Q: Which surface of the target does this nanobody cover? The target is a DUF4442 domain-containing protein from Saprospirales.

Target sequence: MPQATTDTDTSNAAQSLSLTAFIQNLNTPWKLCLYFFRHLPSCWFWGVRVKECTPDKAVVAIPFSWRTQNPFRSTYFAALAGAAELSTGLMAMIAIQDKGRISMLITGMEMKYLRKATGLTIFTCEEGPAIHAAVQRAIETGLGQEVRVHTTGSDADGDVVCEAWFTWSFKRKVQK

Starting nanobody: EVQLVESGGGLVQAGGSLRLSCVASGITLDDDYTAWYRQPPGNERDWVATIYKDTTYYADSVKGRFTVSRDNAKNTLYLQMNSLEPEDTATYYCWDSKYRIWGQGTLVTVSS

Structure prediction before any mutation:
């Protein structure tokens, strides 16, 4: 799960380098696997993998397996939702990195299950710019800012099996 | 149809200047959060600058060198790039938050 806040309070050249390292860590499989095992064991247990993560796009895969199945031989709806959320949350974590204390949390979700997910499901979210914009508005206004973002779950053949929308809320915490 | 079209890219020497334009059609830019991004060759797309309700925001790497502006009469977003360096070489895109659309991009090459 993404961090809700950071204690870093300024932007400068050092924070820019830290952001690059942060993104590199998100794209390093063994570091992410260790992070899941320690801090997000649901995603570790389900075998959720990050295939690509950049400031504007995230690609997250979840397998169909004994660990992710439902009683009807398809992927459990909550496991799909967890992978879908992660595809948006990774970009939220990037957007708040090194920008002081900014809270992030989901205030709503909608998911549509269009076909049975009986194999690998790949969630693609290209809404990084919208998330970044919301974080910037939260920083500049000092007010809570929401953004509703979309992610699409596709099977290995590229056919859409589900879609999800998550409303992320960001607010700068003015504390010392 | 909603469309963003960038122009003004090209080859420029280091230390030079270039002005990019992004013309919107089918939408009005005047109250949207609109932004410039760039994608260096072989790298991810990076945020560059944003304008929202006459307030401007810049990535640290371009502060003091780049200026974003908007001409509402022409429905056009501009990016004035000064003191260009080879690391500014990229395809530059404009993006609109309301419609969540990208332009086609315009290539800027900065030579030594």

A: It mainly covers a target helix running from P129 to E140, plus nearby target residues E127, R148, T54 and D56. All structures and binding effects here are computed, not measured. Numbering is sequential along each chain, with no antibody scheme, and every swap is in the binder.

Q: Y52 in CDR2 rests against target R137. Does Y52→A make the association less stable?

A: No, association is predicted to become more stable, and this mutant becomes the current lead. A52 has no lasting contact with the target, but binder T50 gains a hydrogen bond to target Q136. Removing the rigid ring may let the neighboring residues settle against the helix.

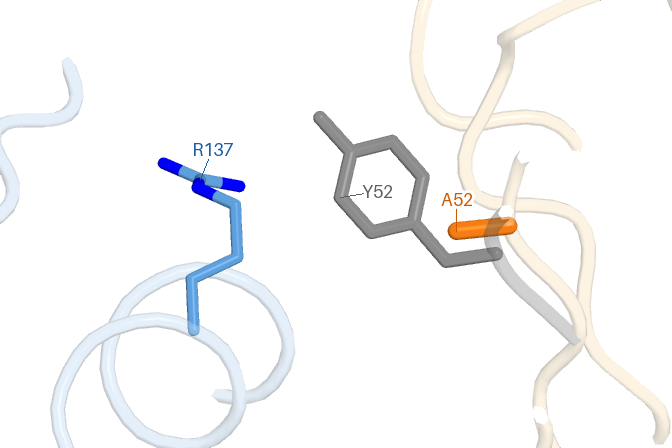
Y52→A beside target R137, with the old side chain gray, the new one orange and the target blue. These views use one predicted model apiece and draw its polar contacts as dashes; the description keeps to bonds found in a majority of the models.

Q: R100 in CDR3 touches target E127 and A130, forms a salt bridge with that glutamate and hydrogen-bonds to the backbone of target R148. Is binding stronger or weaker with R100→K?

A: Far weaker, by prediction, so the current lead stays. The mutant has no reliably modelled position on the target. Lysine keeps the charge, so arginine's broad, flat tip may matter in this setting.

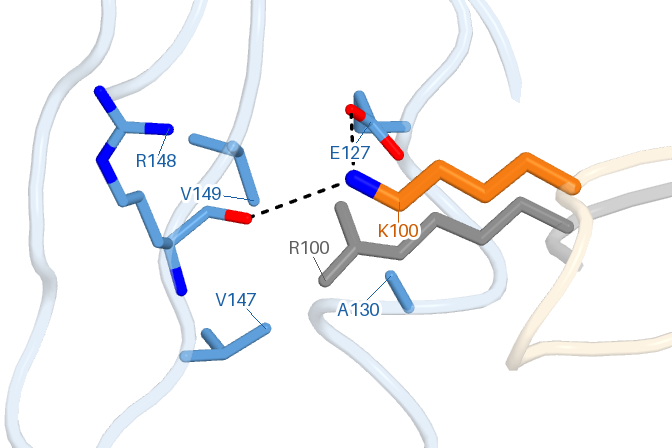
R100→K with target E127, A130 and R148.

Q: Y33 in CDR1 now lies against target A133 and R137. Is Y33→Q likely to make the binder stickier?

A: Yes, it is predicted to be stickier, and the swap joins A52 in the current lead. Q33 keeps both contacts and adds hydrogen bonds to target Q136, R137 and the backbone of A133. An amide can both donate and accept hydrogen bonds, which probably suits this polar stretch of helix.

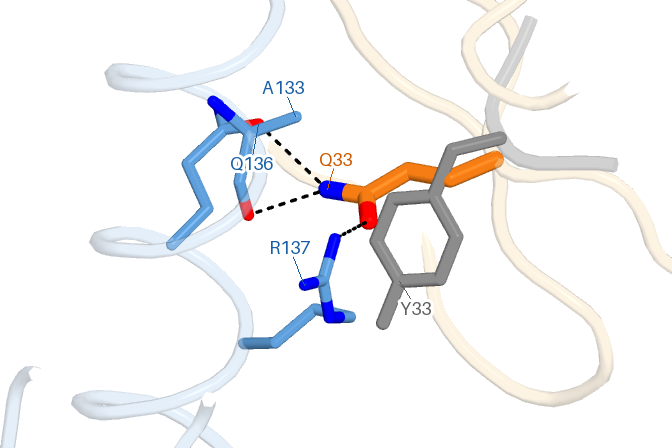
Y33→Q with target A133, Q136 and R137.

Q: With Q33 in place, R100 still meets target E127, A130 and R148. Would R100→K now be preferred over the current lead?

A: No, the current lead is expected to bind far better. The mutant's placement is again uncertain, which suggests that the added hydrogen bonds in CDR1 cannot make up for losing arginine.

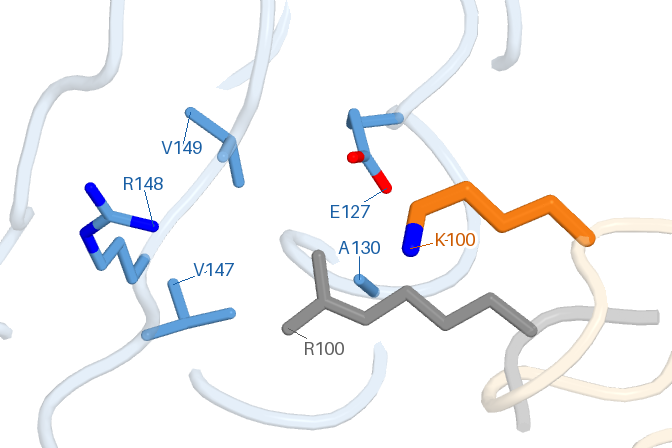
R100→K near target E127, A130 and R148.

Q: In CDR2, T50 touches and hydrogen-bonds to target Q136, while Y57 leans on target E140. What does T50→V + Y57→K do to affinity?

A: Predicted affinity falls sharply, and neither swap is kept. No dependable arrangement of the complex emerges. Valine removes a hydroxyl and lysine replaces a ring with a charge, but this pair alone cannot show which is responsible.

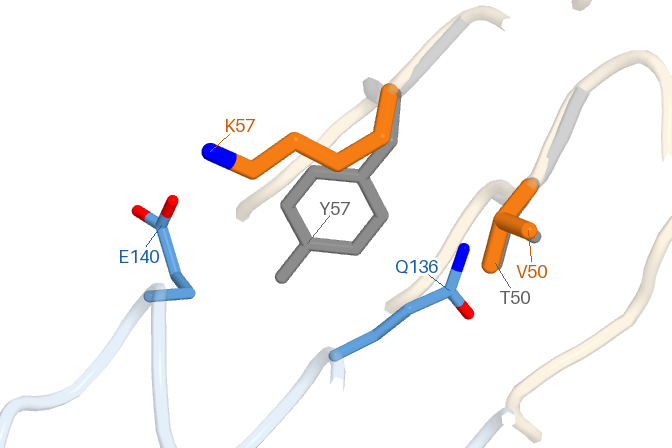
T50→V + Y57→K, overlaid on the earlier design's pose, with target Q136 and E140.

Q: R100 pairs its charge with target E127. Real talk, is R100→M bad news for binding?

A: Yes, predicted binding suffers badly, so arginine stays. The mutant's contacts cannot be assigned with confidence. Methionine is long but neutral, and probably falls short because it can supply neither the salt bridge nor a side-chain hydrogen bond to the backbone of target R148.

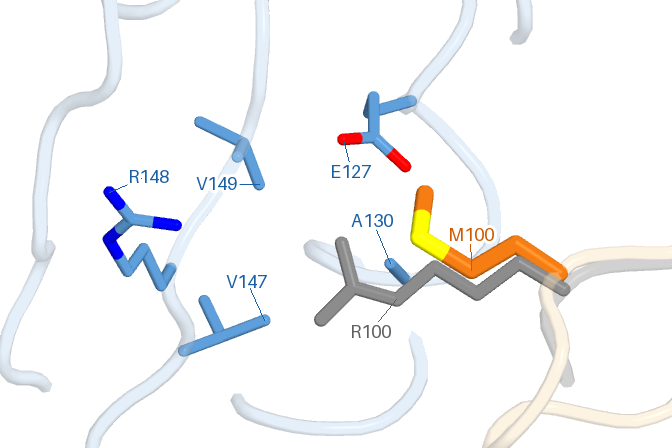
R100→M, overlaid on the earlier design's pose, with target E127, A130 and R148.

Q: Y57 sits against target E140. Does Y57→K alone make the association less stable?

A: Yes, much less stable in the prediction, and the swap is dropped. Lysine beside a glutamate looks attractive, yet no trustworthy binding geometry appears. This position may need nonpolar contact more than an opposite charge.

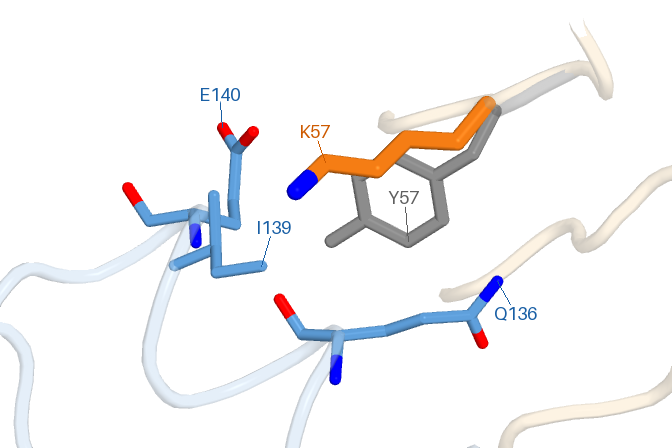
Y57→K, overlaid on the earlier design's pose, with target Q136, I139 and E140.

Q: Y57→H + R100→K changes the ring on target E140 and the arginine on target E127, A130 and R148. Stronger or weaker?

A: Computed binding is far weaker, leaving the current lead unchanged. Where this mutant sits is unclear. R100→K is already damaging alone in this background, so histidine's own effect cannot be judged.

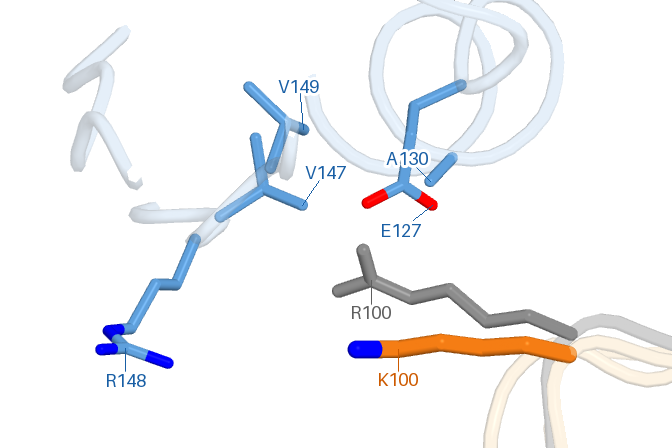
The R100→K swap of this pair, overlaid on the earlier design's pose, with target E127, A130 and R148.

Q: Is Y57→R, replacing the same ring against target E140, likely to make the binder stickier?

A: No, it is predicted to be much less sticky, so tyrosine stays. There is no convincing modelled complex. Arginine and lysine fare alike here, strengthening the inference that a long, positive side chain is a poor fit despite the nearby acid.

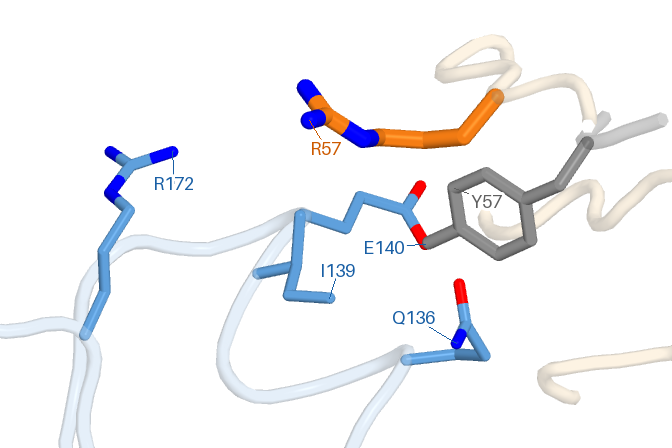
Y57→R with target Q136, I139, E140 and R172.

Q: T55 in CDR2 also touches target E140. Would T55→E be preferred for engaging the target?

A: No, the current lead binds far better in the prediction and is retained. The mutant's contacts are uncertain, but repulsion between the new glutamate and target E140 is a plausible cause.

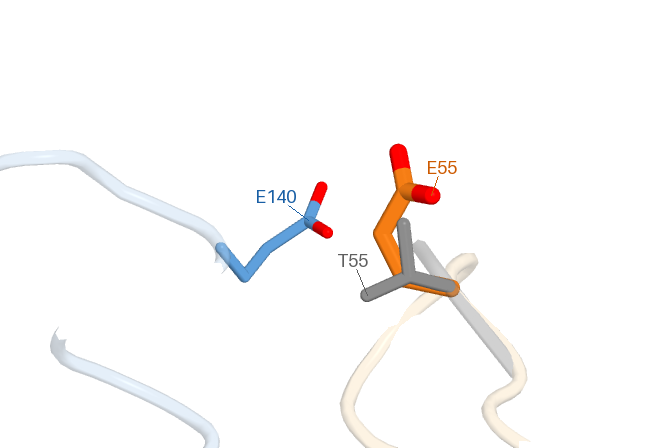
T55→E, overlaid on the earlier design's pose, with target E140.

Q: T50 hydrogen-bonds to target Q136. How does T50→V by itself affect affinity?

A: Computed affinity drops steeply, and threonine stays. The mutant cannot be placed reliably. Valine has nearly the same shape as threonine but a methyl instead of the hydroxyl, which points to the hydrogen bond as the important feature.

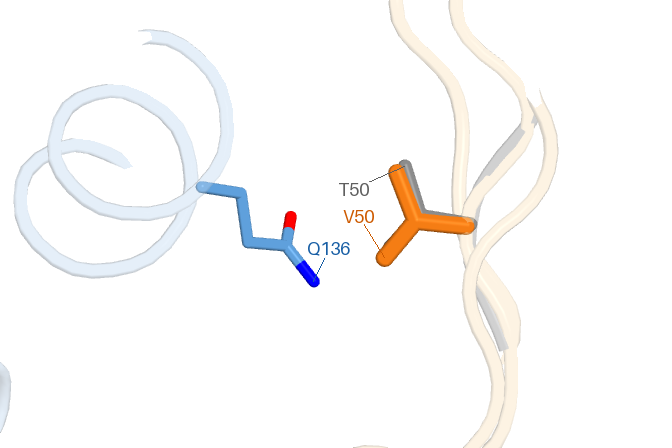
T50→V, overlaid on the earlier design's pose, with target Q136.

Q: W95 in CDR3 covers target P129, A130 and A133. Is W95→I bad news for binding?

A: Yes, binding is expected to suffer greatly, and the swap is discarded. No clear binding arrangement is found. Proline and the alanines form a low, nonpolar patch that a broad indole can cover, and isoleucine is probably too small to span it.

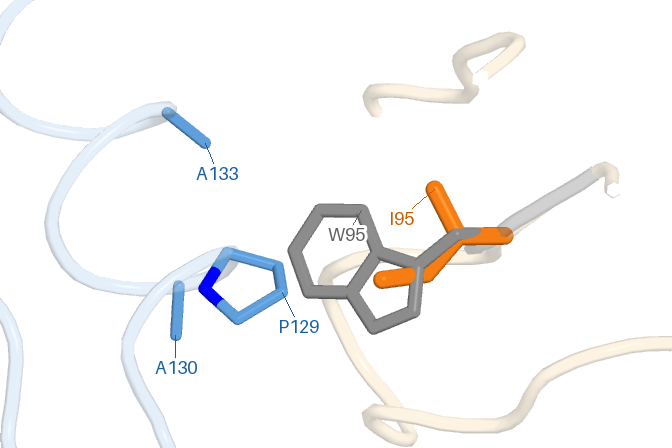
W95→I, overlaid on the earlier design's pose, with target P129, A130 and A133.

Q: Q33 hydrogen-bonds to target Q136, R137 and the A133 backbone. Does Q33→R destabilize the association?

A: Yes, modelled association becomes far less stable, so glutamine remains. The new contacts are unresolved. Arginine is longer, cannot accept hydrogen bonds as the amide does, and may be repelled by target R137.

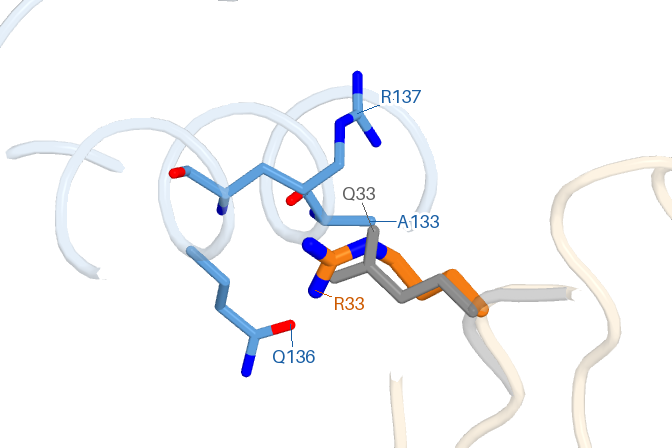
Q33→R, overlaid on the earlier design's pose, with target A133, Q136 and R137.

Q: R100→F puts an aromatic ring where arginine meets target E127, A130 and R148. Is binding stronger or weaker?

A: Much weaker, as predicted, and the current lead stands. The mutant has no well-defined placement. As with methionine, nonpolar bulk seems a poor substitute for a positive hydrogen-bond donor.

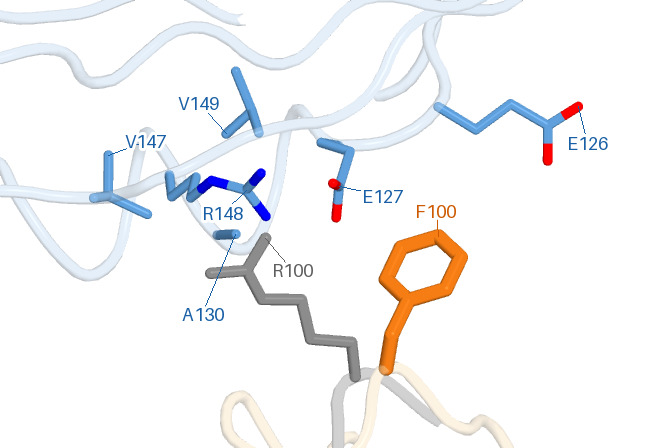
R100→F, overlaid on the earlier design's pose, with target E126, E127, A130 and R148.

Q: Y57 still rests on target E140. Is Y57→L likely to make the binder stickier?

A: Yes, it is expected to be stickier, and L57 joins Q33 and A52 in the current lead. Leucine touches target Q136 as well as E140. Its branched, nonpolar side chain probably fits against their carbon stems without bringing in a charge as lysine and arginine do.

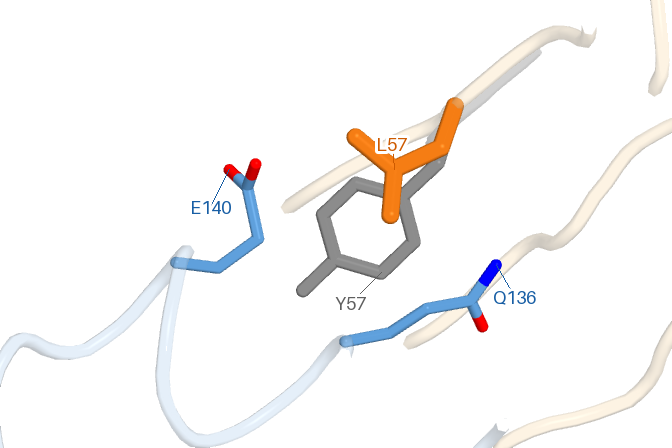
Y57→L with target Q136 and E140.

Q: With L57 present, R100 keeps its contacts with target E127, A130 and R148. Would R100→K be preferred here?

A: No, the current lead is predicted to bind far better and stays. K100 still touches target E127, with the salt bridge, and hydrogen-bonds to the target R148 backbone. However, it loses target A130, and binder L57 loses target E140. A looser fit at both ends of the site may explain the drop.

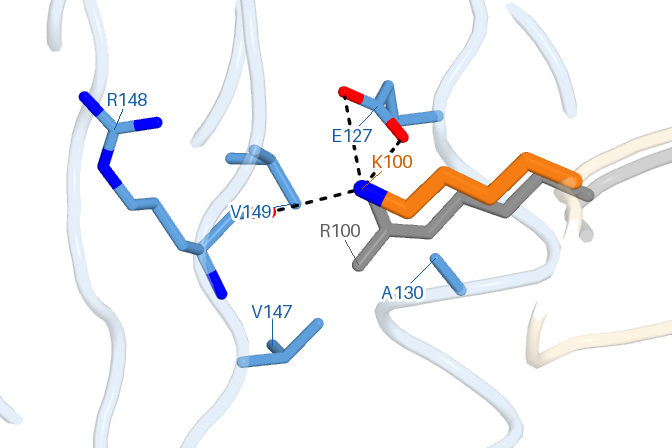
R100→K beside target E127, A130 and R148.

Q: Q33 hydrogen-bonds to target A133, Q136 and R137, while T55 now only grazes target E140. What is the effect of Q33→E + T55→H on affinity?

A: Predicted affinity decreases greatly, and neither swap is carried forward. E33 touches target R137 and forms a salt bridge with it, but glutamine's hydrogen bonds are gone, and H55 makes no consistent contact. Binder T50 also stops nestling against target Q136, as does binder R100 against target E127. The salt bridge may be a poor trade for that network, though the two swaps cannot be separated.

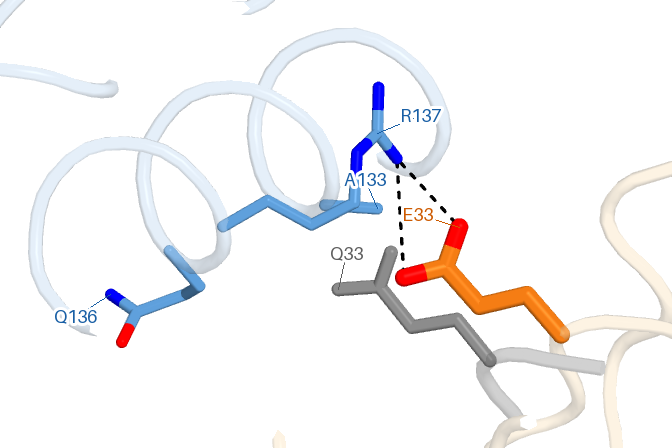
The Q33→E swap of this pair, with target A133, Q136 and R137.

Q: A52 makes no lasting contact, while R100 engages target E127, A130 and R148. Is A52→M + R100→K bad news for binding?

A: No, good news: predicted binding rises, and this mutant becomes the current lead. M52 lies against target Q136 and E140. K100 keeps the salt bridge to target E127 and the hydrogen bond to the target R148 backbone, but not the contact with target A130.

Since R100→K alone does far worse on the same lead, methionine appears to make the difference. Its flexible chain may fill space that alanine leaves empty and tyrosine fits poorly. How M52 would fare alongside R100 is unknown.

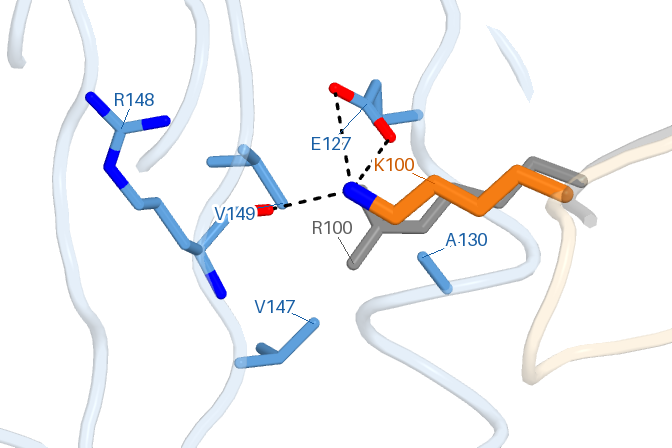
The R100→K swap of this pair, with target E127, A130 and R148.

Q: Which design is best overall?

A: The one carrying Y33→Q + Y52→M + Y57→L + R100→K. It is predicted to bind far better than the starting nanobody, and its interface is modelled with confidence.

Final sequence: EVQLVESGGGLVQAGGSLRLSCVASGITLDDDQTAWYRQPPGNERDWVATIMKDTTLYADSVKGRFTVSRDNAKNTLYLQMNSLEPEDTATYYCWDSKYKIWGQGTLVTVSS

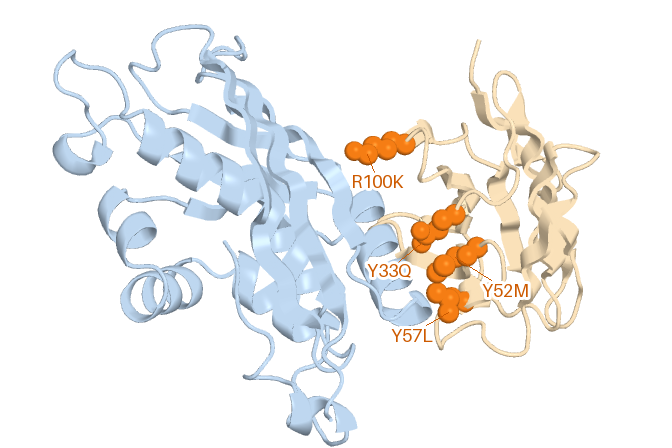
The whole final complex, with the target pale blue, the binder pale orange and the side chains that differ from the start as orange spheres.

Q: What does this target want from a binder?

A: The predictions favor neutral hydrogen-bonding groups at the middle of the helix: binder Q33 for target A133, Q136 and R137, and binder T50 for target Q136. Toward target E140, they favor nonpolar, nonaromatic side chains at binder positions 52 and 57, with small, neutral T55 alongside.

The target's P129, A130 and A133 patch appears to want the broad ring of binder W95. Target E127 and the R148 backbone call for a positive donor at binder position 100. Arginine is the safer choice there, since lysine comes out ahead only together with M52.

The framework contacts are untested but persist: binder Y37 and W102 on target P129, binder W47 on target H132 and Q136, binder E44 on target T54, and binder R45 paired with target D56.

In the binder, the predictions argue against removing the hydroxyl at 50, shrinking the ring at 95 or making 100 nonpolar. They also disfavor arginine at 33, glutamate at 55, and lysine or arginine at 57, where a nearby opposite charge is not enough to make a good fit.